# Designing a minibinder for a Murdochiella glutaredoxin domain

The target was a glutaredoxin domain-containing protein from Murdochiella, possibly a single domain of it: MKMYFSRICPDCRQAEELLEERRVSYDAVDITANTTSLKEFLHLRDTRKEFKPIKEEGKIGIPCFLFSDGSILFDVNGWDASRLQADREEEVPSPGICGPDGC

The starting binder had 88 residues: SHESLEEMAREFERMFRKVKRMIKKKGKKNKLSPSEYEALMLLLDMFRDYFKEELKRAEDGSEREKEYEYEKIGKGIAFLVELLNDDD

Folding the sequences together gives this model.
């Protein structure tokens, strides 16, 4: 998962705290750190239709979450638990492939 | 200290105006999509609001709090300079 954010955005700071608490792995893209990151976000914002309601409300659209399956969400509080779990690399707890006589 | 913060504030406003003019020129020449233009203008407004809030905090703050604000404003100016120097 990528998180497009800015260090000057309070909502982005809240999202970071929740993701750290939940131990969610992500790539942070600070759109105000350099022009390369800004252009990456602007391209996404200009090409993805999920930004249409954001643009209509006169908003920038940060934080913005781009998931591994290509889906986009804007509000970490609107995520379901399965989506938060799906972007973690979950370790399989049971090796149970081998029978009692071994492999 | 106080004089440095006022200098940083003036420099921020100068860079903010320069970057805003650049974005407006690019918009008029169709070098930005309408969406890109809007996002950049919103981002600039967010920077300016952030700066005003941090300046208010510095006015009531200790020398350490002013130094912290000085650093934040400096980072904001650095980003605006990068935008201004971008050929894109």
């Amino acid at each position: 998962m990528k998180m497009y954010f800015s260090r000057i955005c309070p909502d982005c700071r809240q999202a970071e705290e929740l993701l750290e608490e939940r131990r969610v792995s992500y790539d942070a893209v600070d759109i105000t750190a350099n022009t390369t990151s800004l252009k990456e976000f602007l391209h996404l914002r200009d090409t993805r239709k999920e930004f249409k309601p954001i643009k209509e409300e006169g908003k920038i659209g940060i934080p913005c979450f781009l998931f591994s399956d290509g889906s986009i969400l804007f509000d970490v509080n609107g995520w379901d638990a399965s989506r938060l779990q799906a972007d973690r690399e979950e370790e399989v707890p049971s090796p149970g492939i081998c029978g009692p006589d071994g492999c | 200290s106080h004089e440095s913060l006022e200098e940083m504030a003036r420099e921020f406003e100068r860079m903010f105006r320069k970057v805003k003019r650049m974005i407006k020129k690019k918009g008029k020449k169709n070098k930005l999509s309408p969406s890109e233009y809007e996002a950049l203008m919103l981002l600039l407004d967010m920077f300016r609001d952030y700066f005003k809030e941090e300046l208010k905090r510095a006015e009531d703050g200790s020398e350490r709090e002013k130094e912290y604000e000085y650093e934040k404003i400096g980072k904001g100016i650095a980003f605006l300079v990068e935008l201004l120097n971008d050929d894109d």

The site combined the target's helical residues T35, L38, K39, L42, R45, D46 and K55 with loop residues that included I8, I31 to N34, and G58 to I60. The binder's helix 2 ran from the target's R45 and D46 past I60 to I8, while helix 3 lay against the target's T32 to T35.

Every structure here was predicted, and every statement about binding was inferred from those models, with nothing measured. Each variant carried one replacement and was compared with its parent, the best design up to that point.

## Polar positions on helices 2 and 3

With K75→W in the binder's helix 3, the complex was predicted to be less stable. The lysine had only grazed the target's R7, whereas tryptophan rested against it. Some contacts appeared elsewhere, but the binder's S33 and S35 lost their hydrogen bonds to the target's D46 and R45. The bulky ring may have shifted the binder at the expense of those bonds.

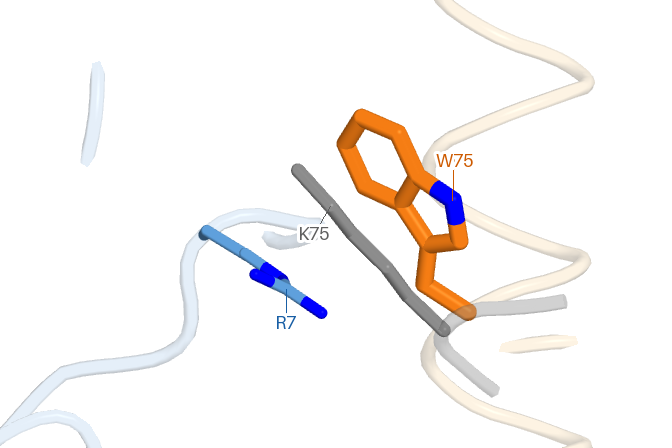
K75→W beside the target's R7, with the old side chain in gray, the new one in orange and target residues in blue. The close-ups each come from a single predicted structure, whose polar contacts are dashed; only those that persist from model to model count as bonds in the text.

The binder bearing S35→V, in helix 2, was expected to hold the target less well than the parent. Serine had hydrogen-bonded to the target's R45 and K55, with a backbone bond to R45 as well. Valine, which has no hydroxyl, simply leaned on the target's D46, and the binder's S33 lost its bond to that aspartate. A new salt bridge from the binder's E38 to the target's R45 apparently could not compensate.

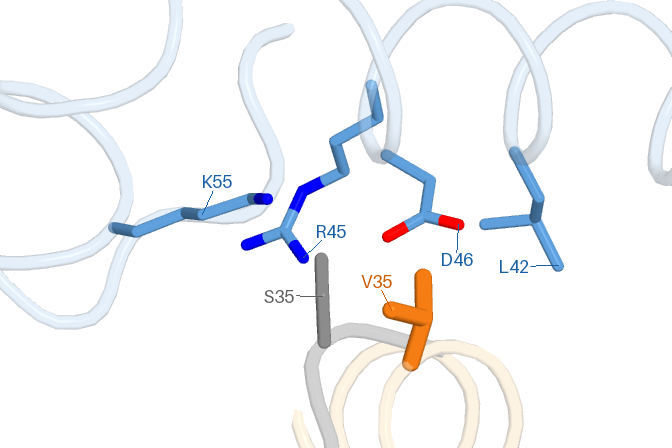
S35→V with the target's L42, R45, D46 and K55.

Carrying E82→Y in helix 3, the modelled complex appeared less stable. Glutamate had lain against the target's N34 and T35 and hydrogen-bonded to the T35 backbone. Tyrosine hardly reached T35, and the salt bridge from the binder's D86 to the target's K39 disappeared. A flexible carboxylate probably suited this exposed stretch of backbone better than a rigid ring.

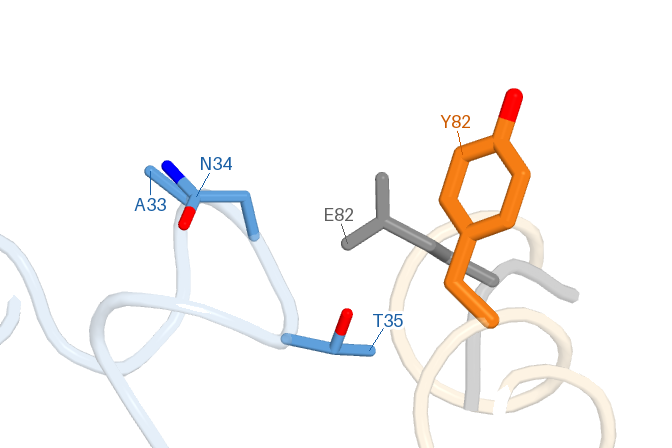
E82→Y with the target's A33, N34 and T35.

## The target's G58 loop and T35 helix

The replacement L42→Y, in the binder's helix 2, impaired predicted binding. Leucine had fitted against the target's G58, K59 and I60, while tyrosine kept K59 and I60 but left G58. Glycine has no side chain and lets a neighbor approach the backbone closely, which branched leucine may have exploited better than a long, flat ring.

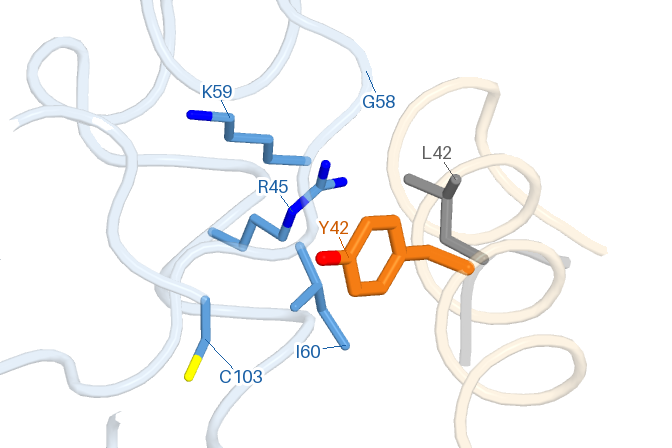
L42→Y with the target's R45, G58, K59, I60 and C103.

With L83→Y in helix 3, the complex was predicted to be more stable, and this variant became the parent. Leucine had reached only the target's T35, but tyrosine extended along the helix to L38 and K39. An aromatic face can cover both a leucine and the hydrocarbon stem of a lysine, a plausible source of the gain. Elsewhere, the binder's Y50 gained a hydrogen bond to the target's R13, its K72 came near that same arginine, and its S33 and S35 lost some hydrogen bonds.

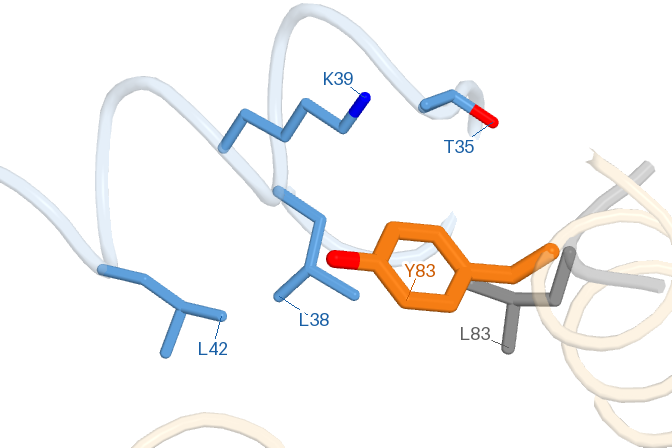
L83→Y with the target's T35, L38, K39 and L42.

The binder bearing Y83→M was computed to bind less well than its new parent. Methionine still met the target's T35, L38 and K39, so the neighbors of this position did not explain the drop. A thin, flexible chain may have covered them less fully than the ring. The bond from the binder's Y50 to the target's R13 was also lost.

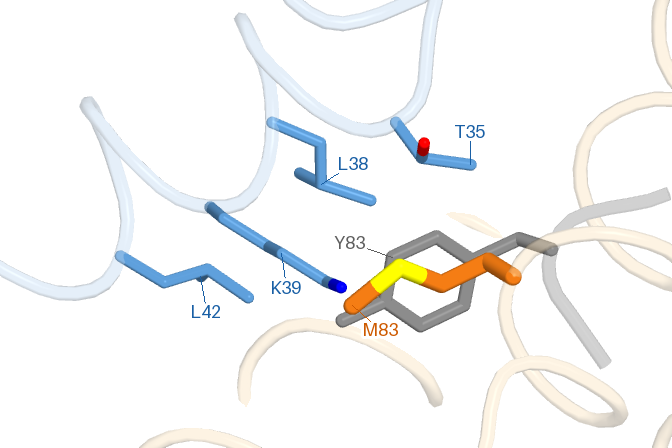
Y83→M with the target's T35, L38, K39 and L42.

## Along the face of helix 3

Carrying K72→Q, the modelled complex appeared about as stable as the parent. The binder's lysine had sat near the target's R13, putting positive charges close together. Neutral glutamine removed that pairing and only brushed the target's R7. The repulsion was probably mild, as it often is where water can screen the charges.

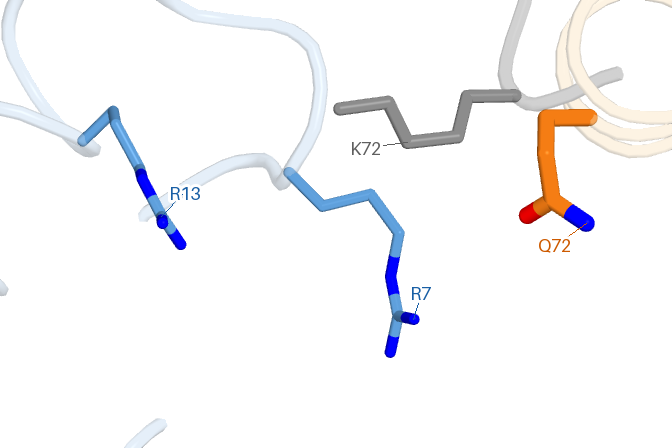
K72→Q with the target's R7 and R13.

The replacement Y83→S weakened predicted binding. Where tyrosine had covered the target's T35, L38 and K39, serine scarcely reached the first two and missed K39. The binder's L43 also lost contact with the target's L38. Hydrogen bonds returned at the binder's S33 and S35, but apparently did not make up for the uncovered surface.

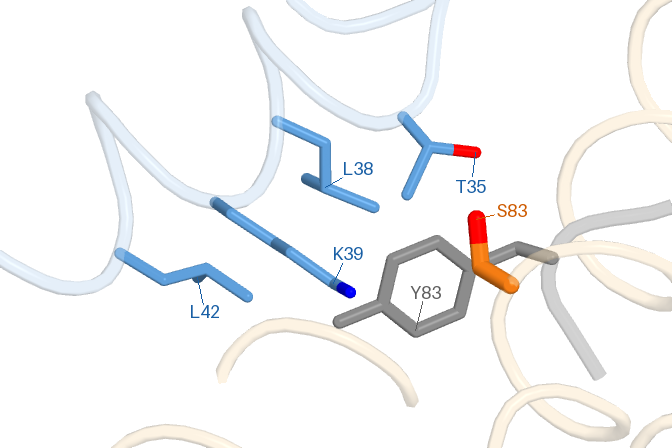
Y83→S with the target's T35, L38, K39 and L42.

With K72→E, the complex was predicted to be about as stable as before. Reversing the binder's charge could in principle have attracted the target's R13, but glutamate formed no salt bridge and only skimmed the target's R7 and I8. Together with the glutamine result, this suggested that charge mattered little here.

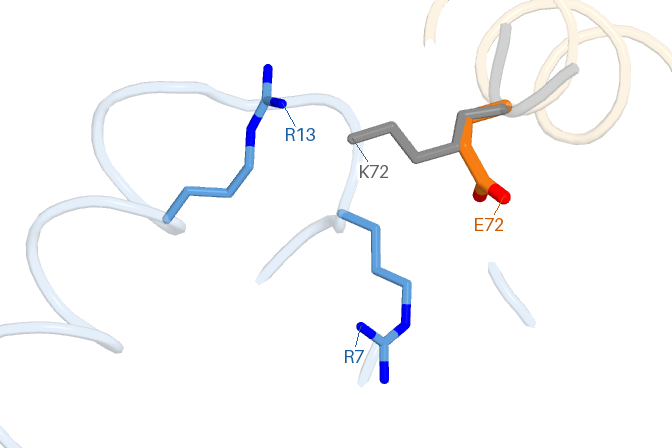
K72→E with the target's R7 and R13.

The binder bearing G76→A was expected to bind about as well as the parent. Glycine had made only glancing contact with the target's I8. Alanine's methyl group settled against it, as did the binder's M46. Although alanine generally favors helices and suits a nonpolar neighbor, the added surface was perhaps too small to matter, and glycine was retained.

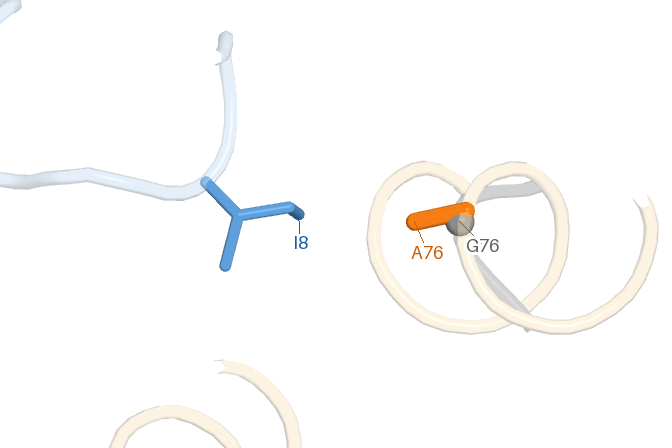
G76→A beside the target's I8.

Carrying E69→W, the modelled complex appeared as stable as the parent, or nearly so. The binder's glutamate had formed a salt bridge with the target's R13, whereas tryptophan found no lasting partner. The binder's Y50 lost its bond to R13 too. Either these interactions contributed little, or gains elsewhere, such as the binder's M46 meeting the target's I8, offset them.

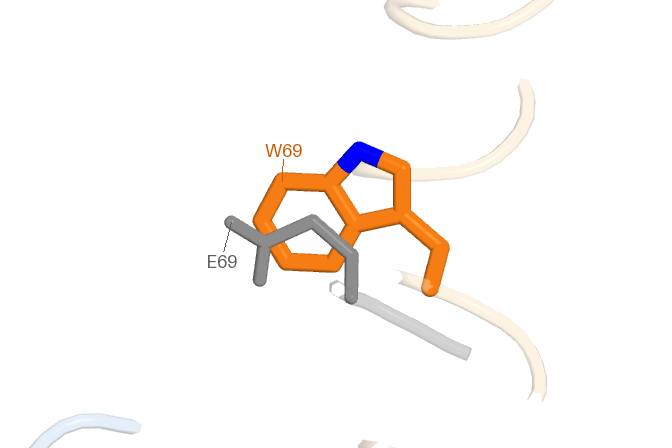
E69→W, with the old binder laid onto the new pose and no target residue near enough to be drawn.

## The nonpolar contacts at binder positions 42, 83 and 79

The replacement L42→F in the binder reduced predicted affinity. Like tyrosine, phenylalanine kept the target's K59 and I60 but lost G58, and the binder's M46 also came away from I60. Since phenylalanine has no hydroxyl, the shape of the ring was the likelier difficulty in both variants.

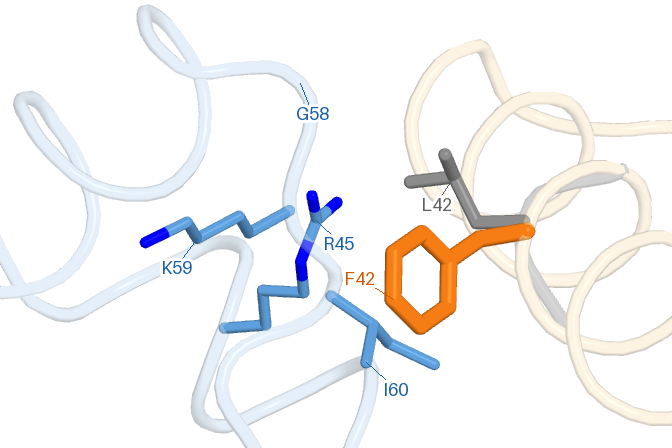
L42→F with the target's R45, G58, K59 and I60.

With Y83→T, the complex was predicted to be less stable. Threonine hydrogen-bonded to the target's T35 and touched both T35 and L38, but fell short of K39. The binder's F79 also lost contact with the target's T35. Taken with leucine, methionine and serine, this suggested that the position needed both the reach and the breadth of tyrosine.

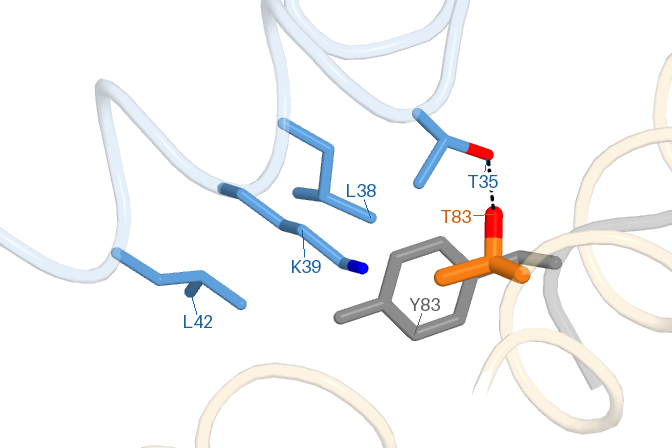
Y83→T with the target's T35, L38, K39 and L42.

The binder bearing F79→L, in helix 3, was computed to hold the target better and became the parent. Phenylalanine had contacted the target's T32 through T35 and L38, and leucine kept all of these except A33. Meanwhile, the binder's S33 regained its hydrogen bond to the target's D46, and its S35 regained the backbone bond to R45, although other contacts were lost. The smaller side chain may have let the helices seat more comfortably, but the contacts alone did not establish this.

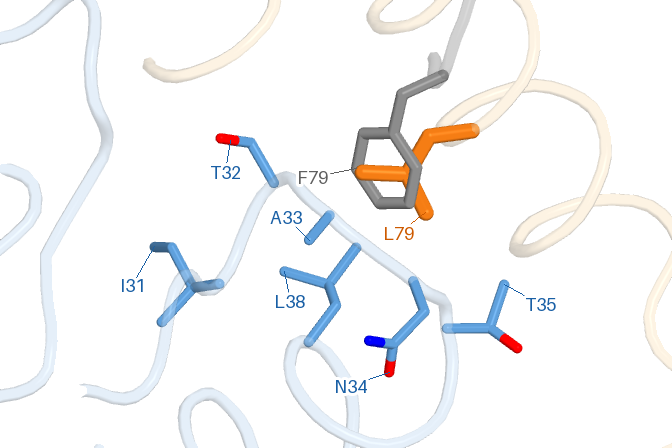
F79→L with the target's I31, T32, A33, N34, T35 and L38.

## Along the face of helix 2

Carrying L42→H in the binder, the modelled complex appeared less stable than the parent. Histidine stayed against the target's G58 and I60 and even hydrogen-bonded to the G58 backbone, but it lost K59. None of the rings tried here had matched leucine's span across G58, K59 and I60, which seemed to count for more than an added polar bond.

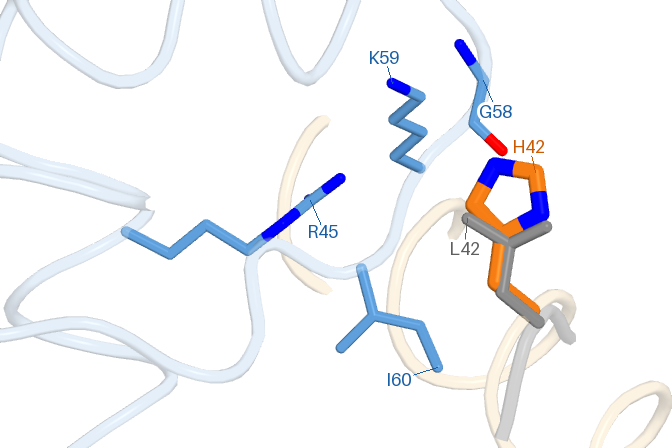
L42→H with the target's R45, G58, K59 and I60.

The replacement Y50→V left predicted binding roughly unchanged. The binder's tyrosine had rested on the target's I8, and valine touched both I8 and P10, while some contacts slipped elsewhere. A small nonpolar group was apparently enough at this end of the helix, but with no clear gain, tyrosine stayed.

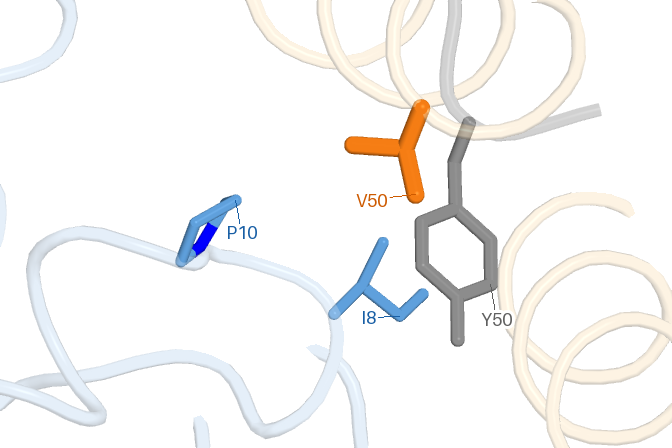
Y50→V with the target's I8 and P10.

With S35→Y, the complex was predicted to be less stable. Tyrosine kept the backbone bond to the target's R45 and lay against D46 and K55, but the side-chain hydrogen bond to R45 was gone. So was the salt bridge from the binder's E38 to that arginine. Valine had lost the side-chain bond as well, suggesting that this spot preferred a hydroxyl held close to the backbone.

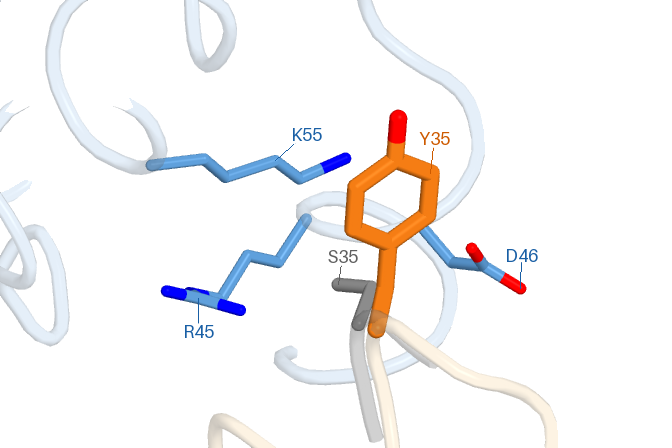
S35→Y with the target's R45, D46 and K55.

The binder bearing L43→F was expected to bind less well than the parent. Leucine had contacted the target's I60, while phenylalanine also reached I31, T32, L38 and F41. The binder's L40, however, lost the target's L42. The broader contact did not explain the outcome, though the ring may have crowded the interface and pushed the helix slightly out of place.

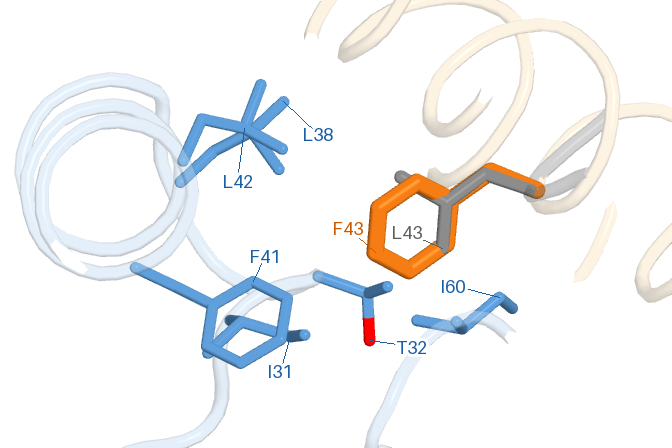
L43→F with the target's I31, T32, L38, F41, L42 and I60.

## The whole interface

The best design carried L83→Y and F79→L: SHESLEEMAREFERMFRKVKRMIKKKGKKNKLSPSEYEALMLLLDMFRDYFKEELKRAEDGSEREKEYEYEKIGKGIALLVEYLNDDD

It was predicted to bind far better than the starting design, and its interface was modelled with confidence. In that model, the binder's Y83 lay against the target's L38, K39 and L42.

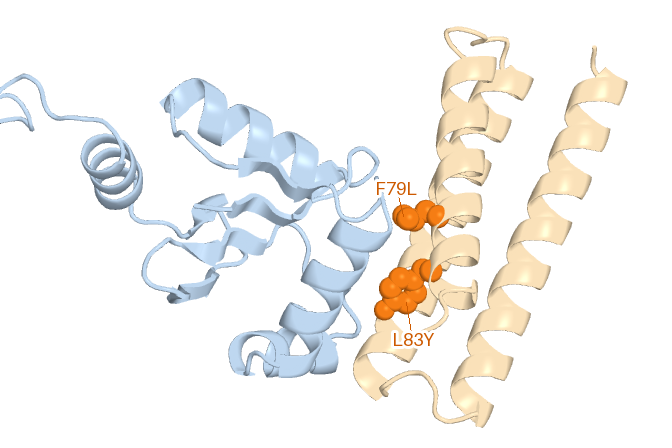
The final complex, with the target in pale blue, the binder in pale orange and the side chains that differ from the start as orange spheres.

## What this target wants from a binder

The predictions favored a nonpolar center with carefully matched side chains. On the binder's helix 3, that meant a broad tyrosine at 83 over the target's L38 and K39, and leucine at 79 against T32, N34, T35 and L38. On helix 2, it meant leucine at 42 along the target's G58 to I60, and leucine at 43 against I60. The binder's M46 and F47 also covered the target's I8, though neither was varied.

Around that center, the models favored a small serine at binder position 35, bonded to the target's R45, and glutamate over tyrosine at 82, beside the target's T35. Salt bridges from the binder's E38 and D86 to the target's R45 and K39 completed the rim, but were not tested directly. Binder positions 50, 69, 72 and 76 tolerated the replacements tried.

The predictions argued against rings at binder positions 42 and 43, tryptophan at 75, valine or tyrosine at 35, and smaller or more flexible residues at 83. Touching more of the target was not sufficient: in these models, a side chain seemed to help when it fitted its own patch and left the rest of the binder well seated.